# Shaping a nanobody around the tail of a Sulfobacillus phage portal protein

The most distinctive residue of this site was the isoleucine that ends the target chain, in a loop beside an otherwise helical surface. The target was a Sulfobacillus phage portal protein, possibly just one domain of it, and the binder was a nanobody. All structures and binding effects here were predicted, not measured.

Target: MEFKDHGLALRPVRIDDGSILYKILAYAHEVYRRCMRGELSYARKMIIGLAEYAVEGWHMEAGRLPEGSKAEGGRTVLDPWQLNMLDAWNPCGDAKAVLGTMTGMVPELSRLNIELSKITGCDPKTETWQRAWELVI

Starting nanobody: QVQLVETGGGLVQAGGSLRLSCATSGFTVRPLIMGWYRQAPGKERELVASIAIRGIIIYADSVKGRFTISRDNAKNTISLEMNSLKPDDTAVYYCNIFQITPNAEENWGQGTQVTVSS

A model of the two together, with the target as the first chain:
Amino acid sequence: MEFKDHGLALRPVRIDDGSILYKILAYAHEVYRRCMRGELSYARKMIIGLAEYAVEGWHMEAGRLPEGSKAEGGRTVLDPWQLNMLDAWNPCGDAKAVLGTMTGMVPELSRLNIELSKITGCDPKTETWQRAWELVI
Amino acid sequence: QVQLVETGGGLVQAGGSLRLSCATSGFTVRPLIMGWYRQAPGKERELVASIAIRGIIIYADSVKGRFTISRDNAKNTISLEMNSLKPDDTAVYYCNIFQITPNAEENWGQGTQVTVSS
């Protein structure tokens, strides 16, 4: 899956109050709801959104400035393992395949939630994170 | 603490079948995702199949149609039925669970050898 720069660029997500956690979970819930309703085009857009949060998380983990590196901080500065993950997160197919793609993203999104929480001093709310994912995978 | 015990590995001829099983215990929250990975000599560990708590399944392309993963949440076990085995399936197979804890730990079994002779 290729990330697209729409001129709006991937916006930095503030983590200082835990807002990335709720945005990721909201996107995940939307993927689930859209899949259950057969609205796969919208579900795939939400998968792309989750992948964009992962990319932003990788930049923050590496100490790169989100605003100053929006376009240049995209695919060209990622490590091979990160590029391989993006390529694997391909939401093609039916509702089960889209939900399978999201399921495959959960470990890395969870690792990032914990690591970014350490960096920003926020509570990762791991019980909330676990319970929210239990509802949709 | 968390314990993962694989069984069912062994030697089988090409075209044969095996059933792997993994008993899991000791976790404080029910695992979100459970799965099988494999590592052949000189290769990186790769996902074979995984199954999420509500039944969403992922298979590696190389095993689709030949392998079937299943999960028993009441017994905290997962199984991998492997049919039409090929020499390329030869590897150590590892059971894995993923759960969200403050330590961000994945938990792995010790592995079971599967050897497919031609």

Numbering runs sequentially along each chain, without an antibody scheme. Every swap was made in the nanobody, on the current lead, beginning with the starting design.

## CDR2 and the target's tail

The first trial combined Arg30Val, Leu32Ile and Arg54Glu. Arg30's backbone had hydrogen-bonded to target Gln130, and Leu32 had rested on target Trp133 and Glu134. Arg54 had lain along target Leu135, Val136 and Ile137, bonding backbone to backbone with the last. The predicted effect on binding was severely detrimental, and no reliable pose emerged. An acid near target Glu134 and the chain's terminal carboxylate could have been repelled, though the swaps were not separated.

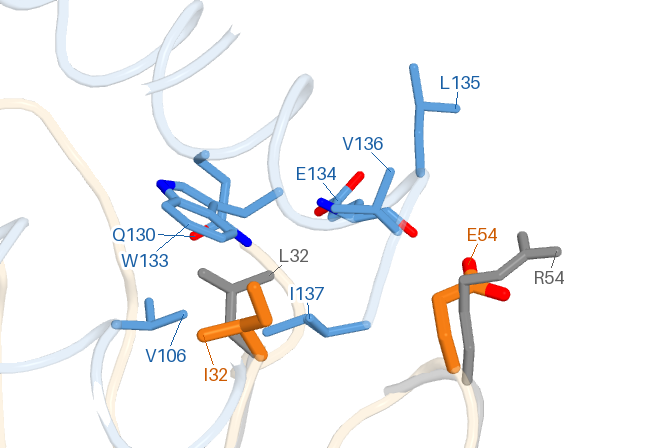
Arg54Glu and Leu32Ile laid onto the earlier pose near target Trp133 to Ile137, with old side chains gray, new ones orange and target residues blue. Each close-up shows one of several predicted models, with close polar atoms joined by dashes; the text goes by what most predictions agree on, which may be fewer bonds.

Arg54Ser changed that tail-contacting arginine alone. Set against the current lead, the variant's predicted binding was far inferior, again without a dependable pose. Serine can make the same backbone bond, so the arginine side chain evidently mattered, probably for its reach and charge.

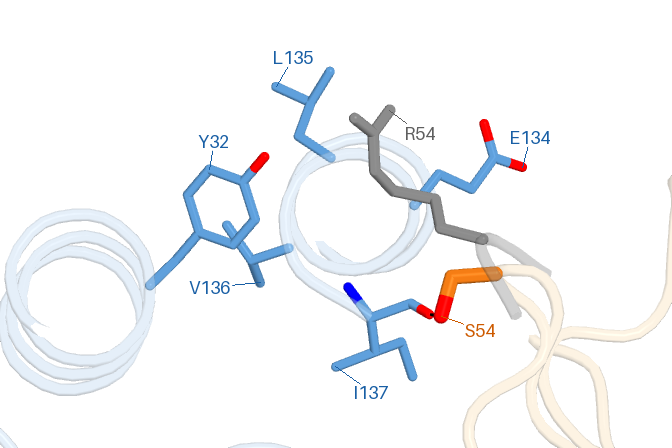
Arg54Ser beside target Tyr32 and Glu134 to Ile137.

Next came Ala52Ser, Ile53Val and Asn103Lys. Ala52 had leaned on target Ile137 and Ile53 on target Glu134, while Asn103 had no lasting contact. With these swaps in, predicted affinity rose, and the variant became the current lead. Ser52 kept its packing and added a hydrogen bond to Ile137's backbone, Val53 stayed on Glu134, and Lys103 grazed target Ile114. Binder Arg54 also gained a hydrogen bond to target Tyr32, and binder Ala104 settled against target Ser110. Better polar anchoring of the tail was a plausible explanation.

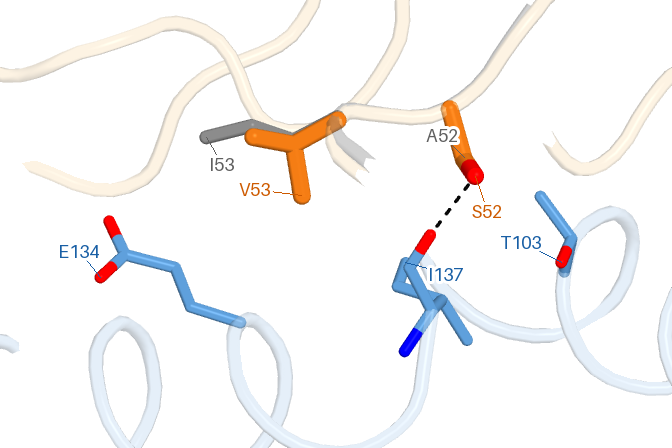
Ala52Ser and Ile53Val near target Thr103, Glu134 and Ile137.

Ser52Ala and Val53Ile reverted the residues touching target Ile137 and Glu134, leaving Lys103 in place. What this did, basically, was reduce predicted binding. Both positions still packed, but alanine could not form serine's hydrogen bond. The Ser52 and Val53 pair therefore contributed, most likely through the hydroxyl, although neither was tested alone.

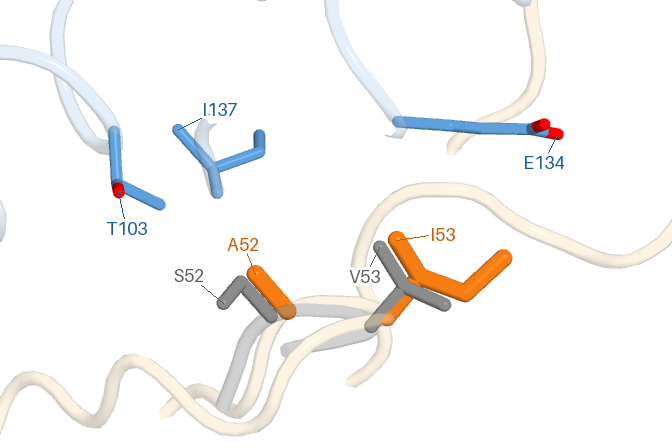
Ser52Ala and Val53Ile near target Thr103, Glu134 and Ile137.

## The flanks of CDR2

Then there was the trial of Leu32Pro, Ser52Asp and Ile58Leu. Leu32 had been touching target Gln130, Trp133 and Glu134, Ser52 had bonded to target Ile137, and Ile58 had sat on target Gly100 and Thr103. The combination badly hurt predicted binding and left no trustworthy pose. Proline could have distorted CDR1, or aspartate could have been repelled by the target's terminus, but blame could not be assigned.

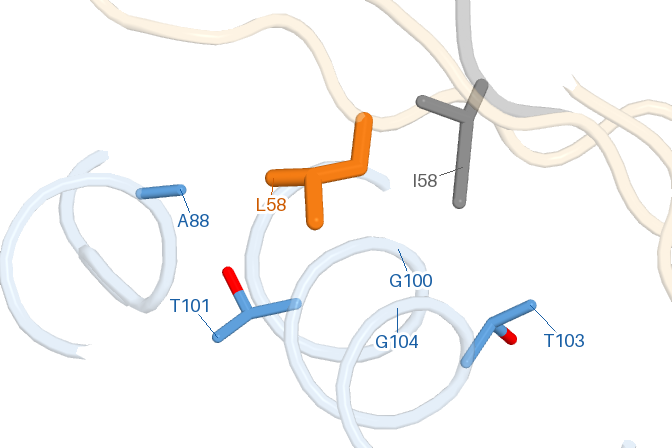
Ile58Leu beside target Gly100, Thr103 and Gly104.

Val29Thr, Val53Leu and Lys103Arg replaced residues that had, respectively, brushed target Gln130, packed on target Glu134 and skimmed target Ile114. Were they adopted, the target was expected to be held more weakly. Thr29 and Leu53 kept similar contacts, Arg103 made no persistent one, and binder Arg54 lost its bond to target Tyr32. That bond had also been absent with the starting Ile53, so extra bulk at position 53 may have nudged the neighboring arginine.

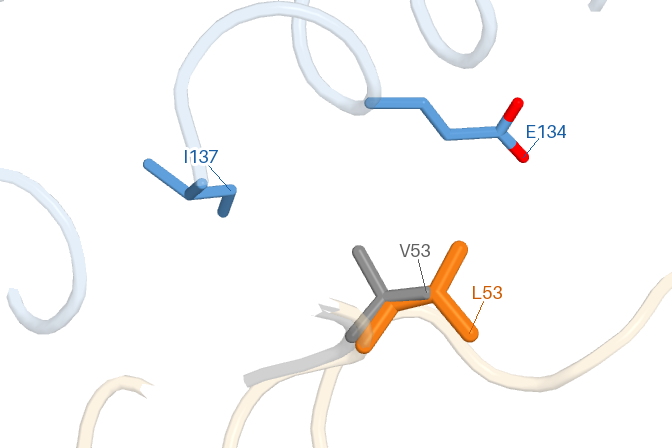
Val53Leu near target Glu134 and Ile137.

Ile58Thr altered only the residue lying on target Gly100 and Thr103. Its computed effect on binding was favorable, and it was carried forward. Thr58 only just reached Gly100, so the contacts did not explain the gain. A smaller, more polar side chain may simply have suited this edge of the interface.

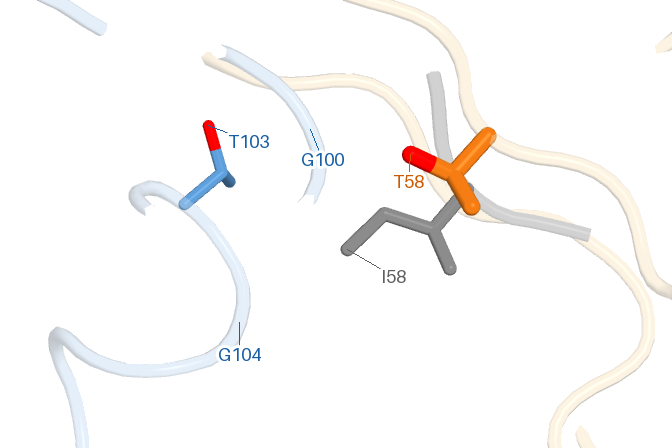
Ile58Thr beside target Gly100, Thr103 and Gly104.

## CDR1 and CDR3 along the helices

Leu32Trp and Ile100Arg came together. Leu32 had covered target Gln130, Trp133 and Glu134. Ile100 had nestled among target Ser110, Thr126, Trp129 and Gln130, its backbone bonded to Gln130. Compared with the current lead, modelled binding was much poorer, and the nanobody could not be placed with confidence. Tryptophan may have been too bulky, or arginine too long and charged for a partly enclosed spot.

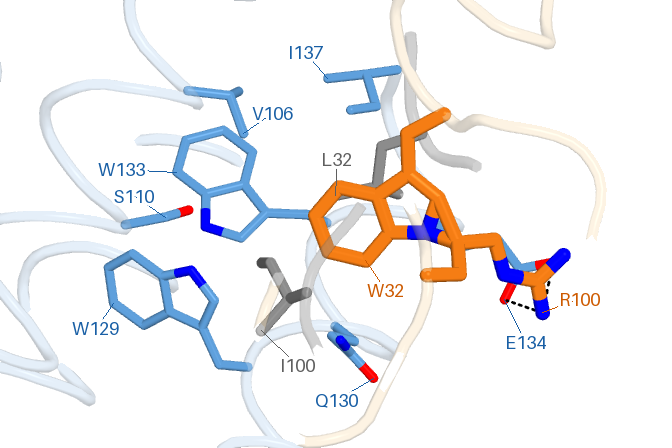
Leu32Trp and Ile100Arg among target Ser110, Trp129, Gln130, Trp133 and Glu134.

Gln99Arg and Glu106Met changed CDR3 residues that had only brushed target Gln130 and Pro107, respectively. When they went in, predicted affinity climbed, and both joined the current lead. Arg99 remained marginal, whereas Met106 packed against Pro107. A flexible nonpolar chain suits a proline ring better than a carboxylate does, which may explain the gain, although the pair's more positive charge could also have helped.

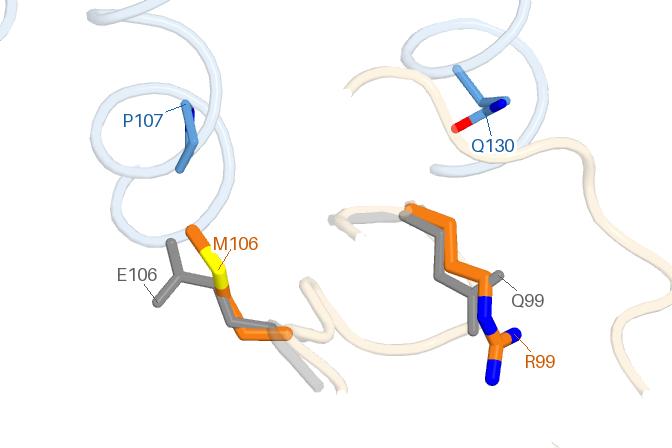
Glu106Met and Gln99Arg near target Pro107 and Gln130.

Val29Tyr, Arg54Phe and Lys103Trp introduced aromatic rings. Val29 had been resting on target Gln130, and Lys103 had grazed target Ile114. Arg54, besides its packing and backbone pairing along the tail, had hydrogen-bonded to target Tyr32 and the backbone of target Leu135. In essence, the swaps slashed predicted binding, leaving no credible pose. Phenylalanine lacks arginine's charge and side-chain hydrogen-bond donors, making it a likely contributor, but the other rings may have added to the damage.

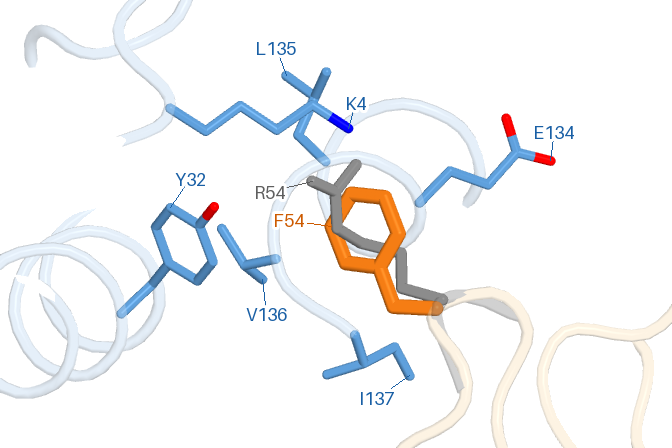
Arg54Phe near target Tyr32 and Glu134 to Ile137.

## The CDR1 edge and its neighbors

Arg30Thr replaced a residue that had held target Gln130 through its backbone. It made no appreciable difference to predicted binding, and the current lead stood. Thr30 formed the same hydrogen bond, suggesting that the long, charged side chain had added little.

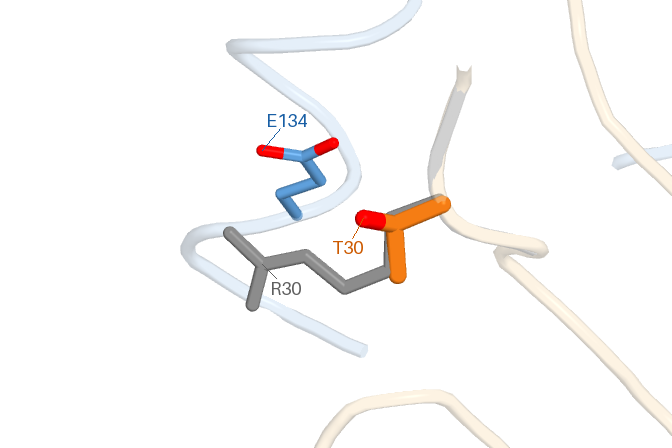
Arg30Thr near target Glu134.

Arg30Tyr put a ring at that same Gln130-bonded position. With tyrosine there, the target was expected to be held about equally tightly, so arginine stayed. The backbone bond survived again, as would fit a position whose side chain had room to vary.

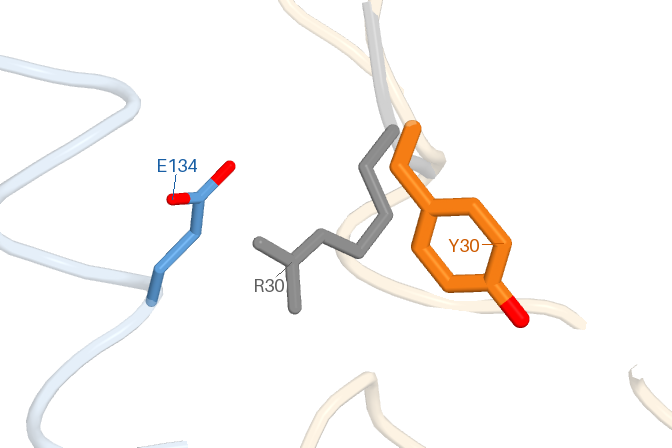
Arg30Tyr near target Glu134.

Val29Ser, Arg30Lys and Ala104Pro followed. Val29 had packed on target Gln130, Arg30 had bonded to it, and Ala104 had touched target Ser110. The predicted effect was roughly neutral, and the swaps were not kept. Ser29 and Lys30 made only glancing contacts, while Pro104 reached both Ser110 and target Ile114.

Elsewhere, binder Ile33 gained target Ile137, Ile100 gained target Trp133, and Thr101 packed on target Thr126. In exchange, binder Leu32 left Trp133, Ile100 left Ser110, and the backbone bonds from positions 30 and 100 to Gln130 disappeared. Gains and losses apparently balanced.

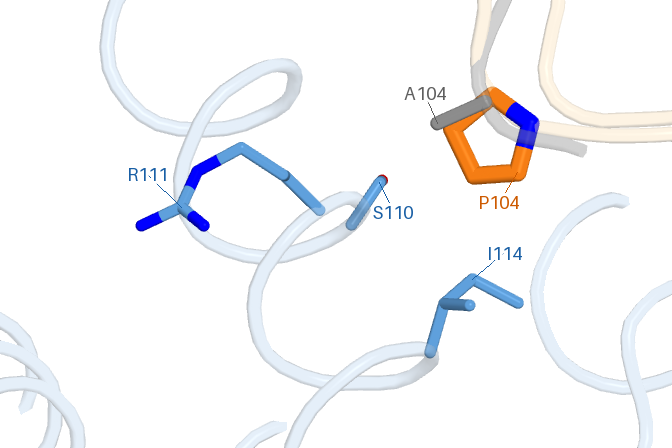
Ala104Pro beside target Ser110, Arg111 and Ile114.

Leu32Ile and Met106His changed the residue on target Gln130, Trp133 and Glu134 and the one on target Pro107. Predicted binding was essentially indistinguishable from that of the current lead, which was retained. Ile32 traded Gln130 for target Ile137, and His106 still packed on Pro107. Binder Val29 and Arg30 let go of Gln130, binder Ile33 picked up Ile137, and binder Ile100 shifted from target Ser110 to Trp133. This tolerance suggested that Leu32Ile had not been the main problem in the first trial.

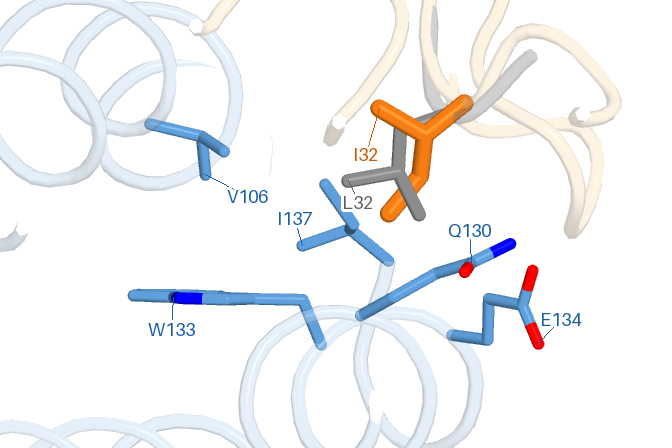
Leu32Ile near target Gln130, Trp133, Glu134 and Ile137.

## The tail and the CDR3 tip

Arg54Tyr was paired with Pro102Tyr. Arg54 had linked target Tyr32 with the tail from Leu135 to Ile137, while Pro102 had lightly touched target Ile114 and Thr126. With both tyrosines in, predicted affinity fell. Tyr54 kept the backbone pairing with Ile137 and packed on it and target Glu134, but lost the bonds to Tyr32 and Leu135. Tyr102 only skimmed Ile114. The missing arginine bonds were the likelier cause, consistent with every other replacement at position 54.

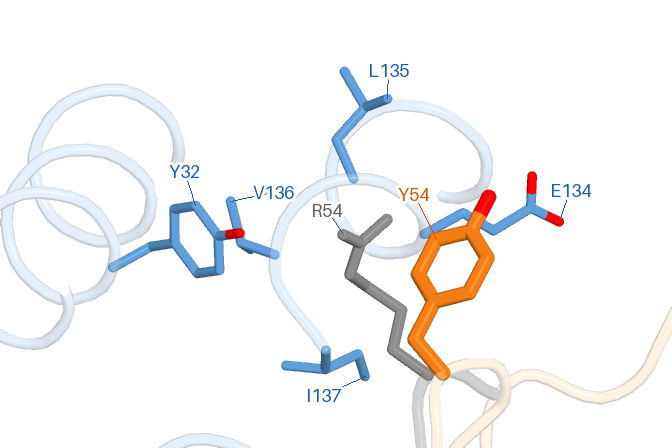
Arg54Tyr near target Tyr32 and Glu134 to Ile137.

## What this target wants

The best design overall carried Ala52Ser, Ile53Val, Ile58Thr, Gln99Arg, Asn103Lys and Glu106Met. It was predicted to bind far better than the start, with a confidently modelled interface.

Final nanobody: QVQLVETGGGLVQAGGSLRLSCATSGFTVRPLIMGWYRQAPGKERELVASISVRGIITYADSVKGRFTISRDNAKNTISLEMNSLKPDDTAVYYCNIFRITPKAEMNWGQGTQVTVSS

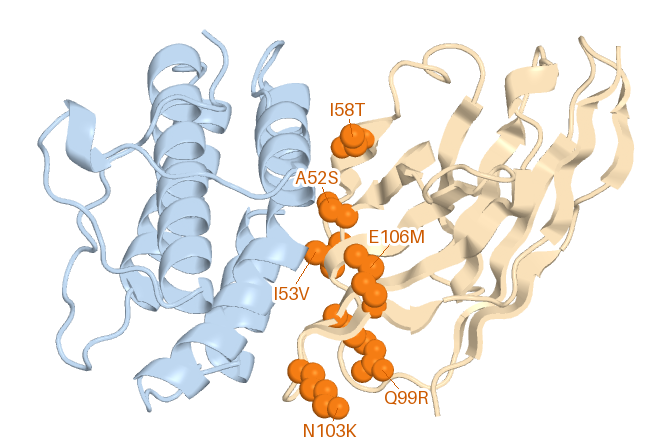
The final complex, with the target pale blue, the binder pale orange and side chains that differ from the start as orange spheres.

Above all, the predictions favored a polar grip on the target's tail. That meant arginine at binder position 54, reaching target Tyr32 and Leu135 to Ile137, and serine at 52, bonding to Ile137's backbone. Compact residues were preferred nearby, valine at 53 and threonine at 58.

Along the helices, they favored nonpolar packing: leucine or isoleucine at binder 32 against target Trp133, isoleucine at 100 against target Trp129, and methionine or histidine at 106 against target Pro107. Binder Ile33, Ile56 and Phe98 also packed on the target, and Thr101's backbone bonded to target Thr126, but these were never varied. Position 30 accepted quite different side chains.

The clearest thing to avoid was replacing Arg54. Acids at 52 or 54, proline or tryptophan at 32, and arginine at 100 also looked risky in the predictions, though each was tried only alongside other swaps.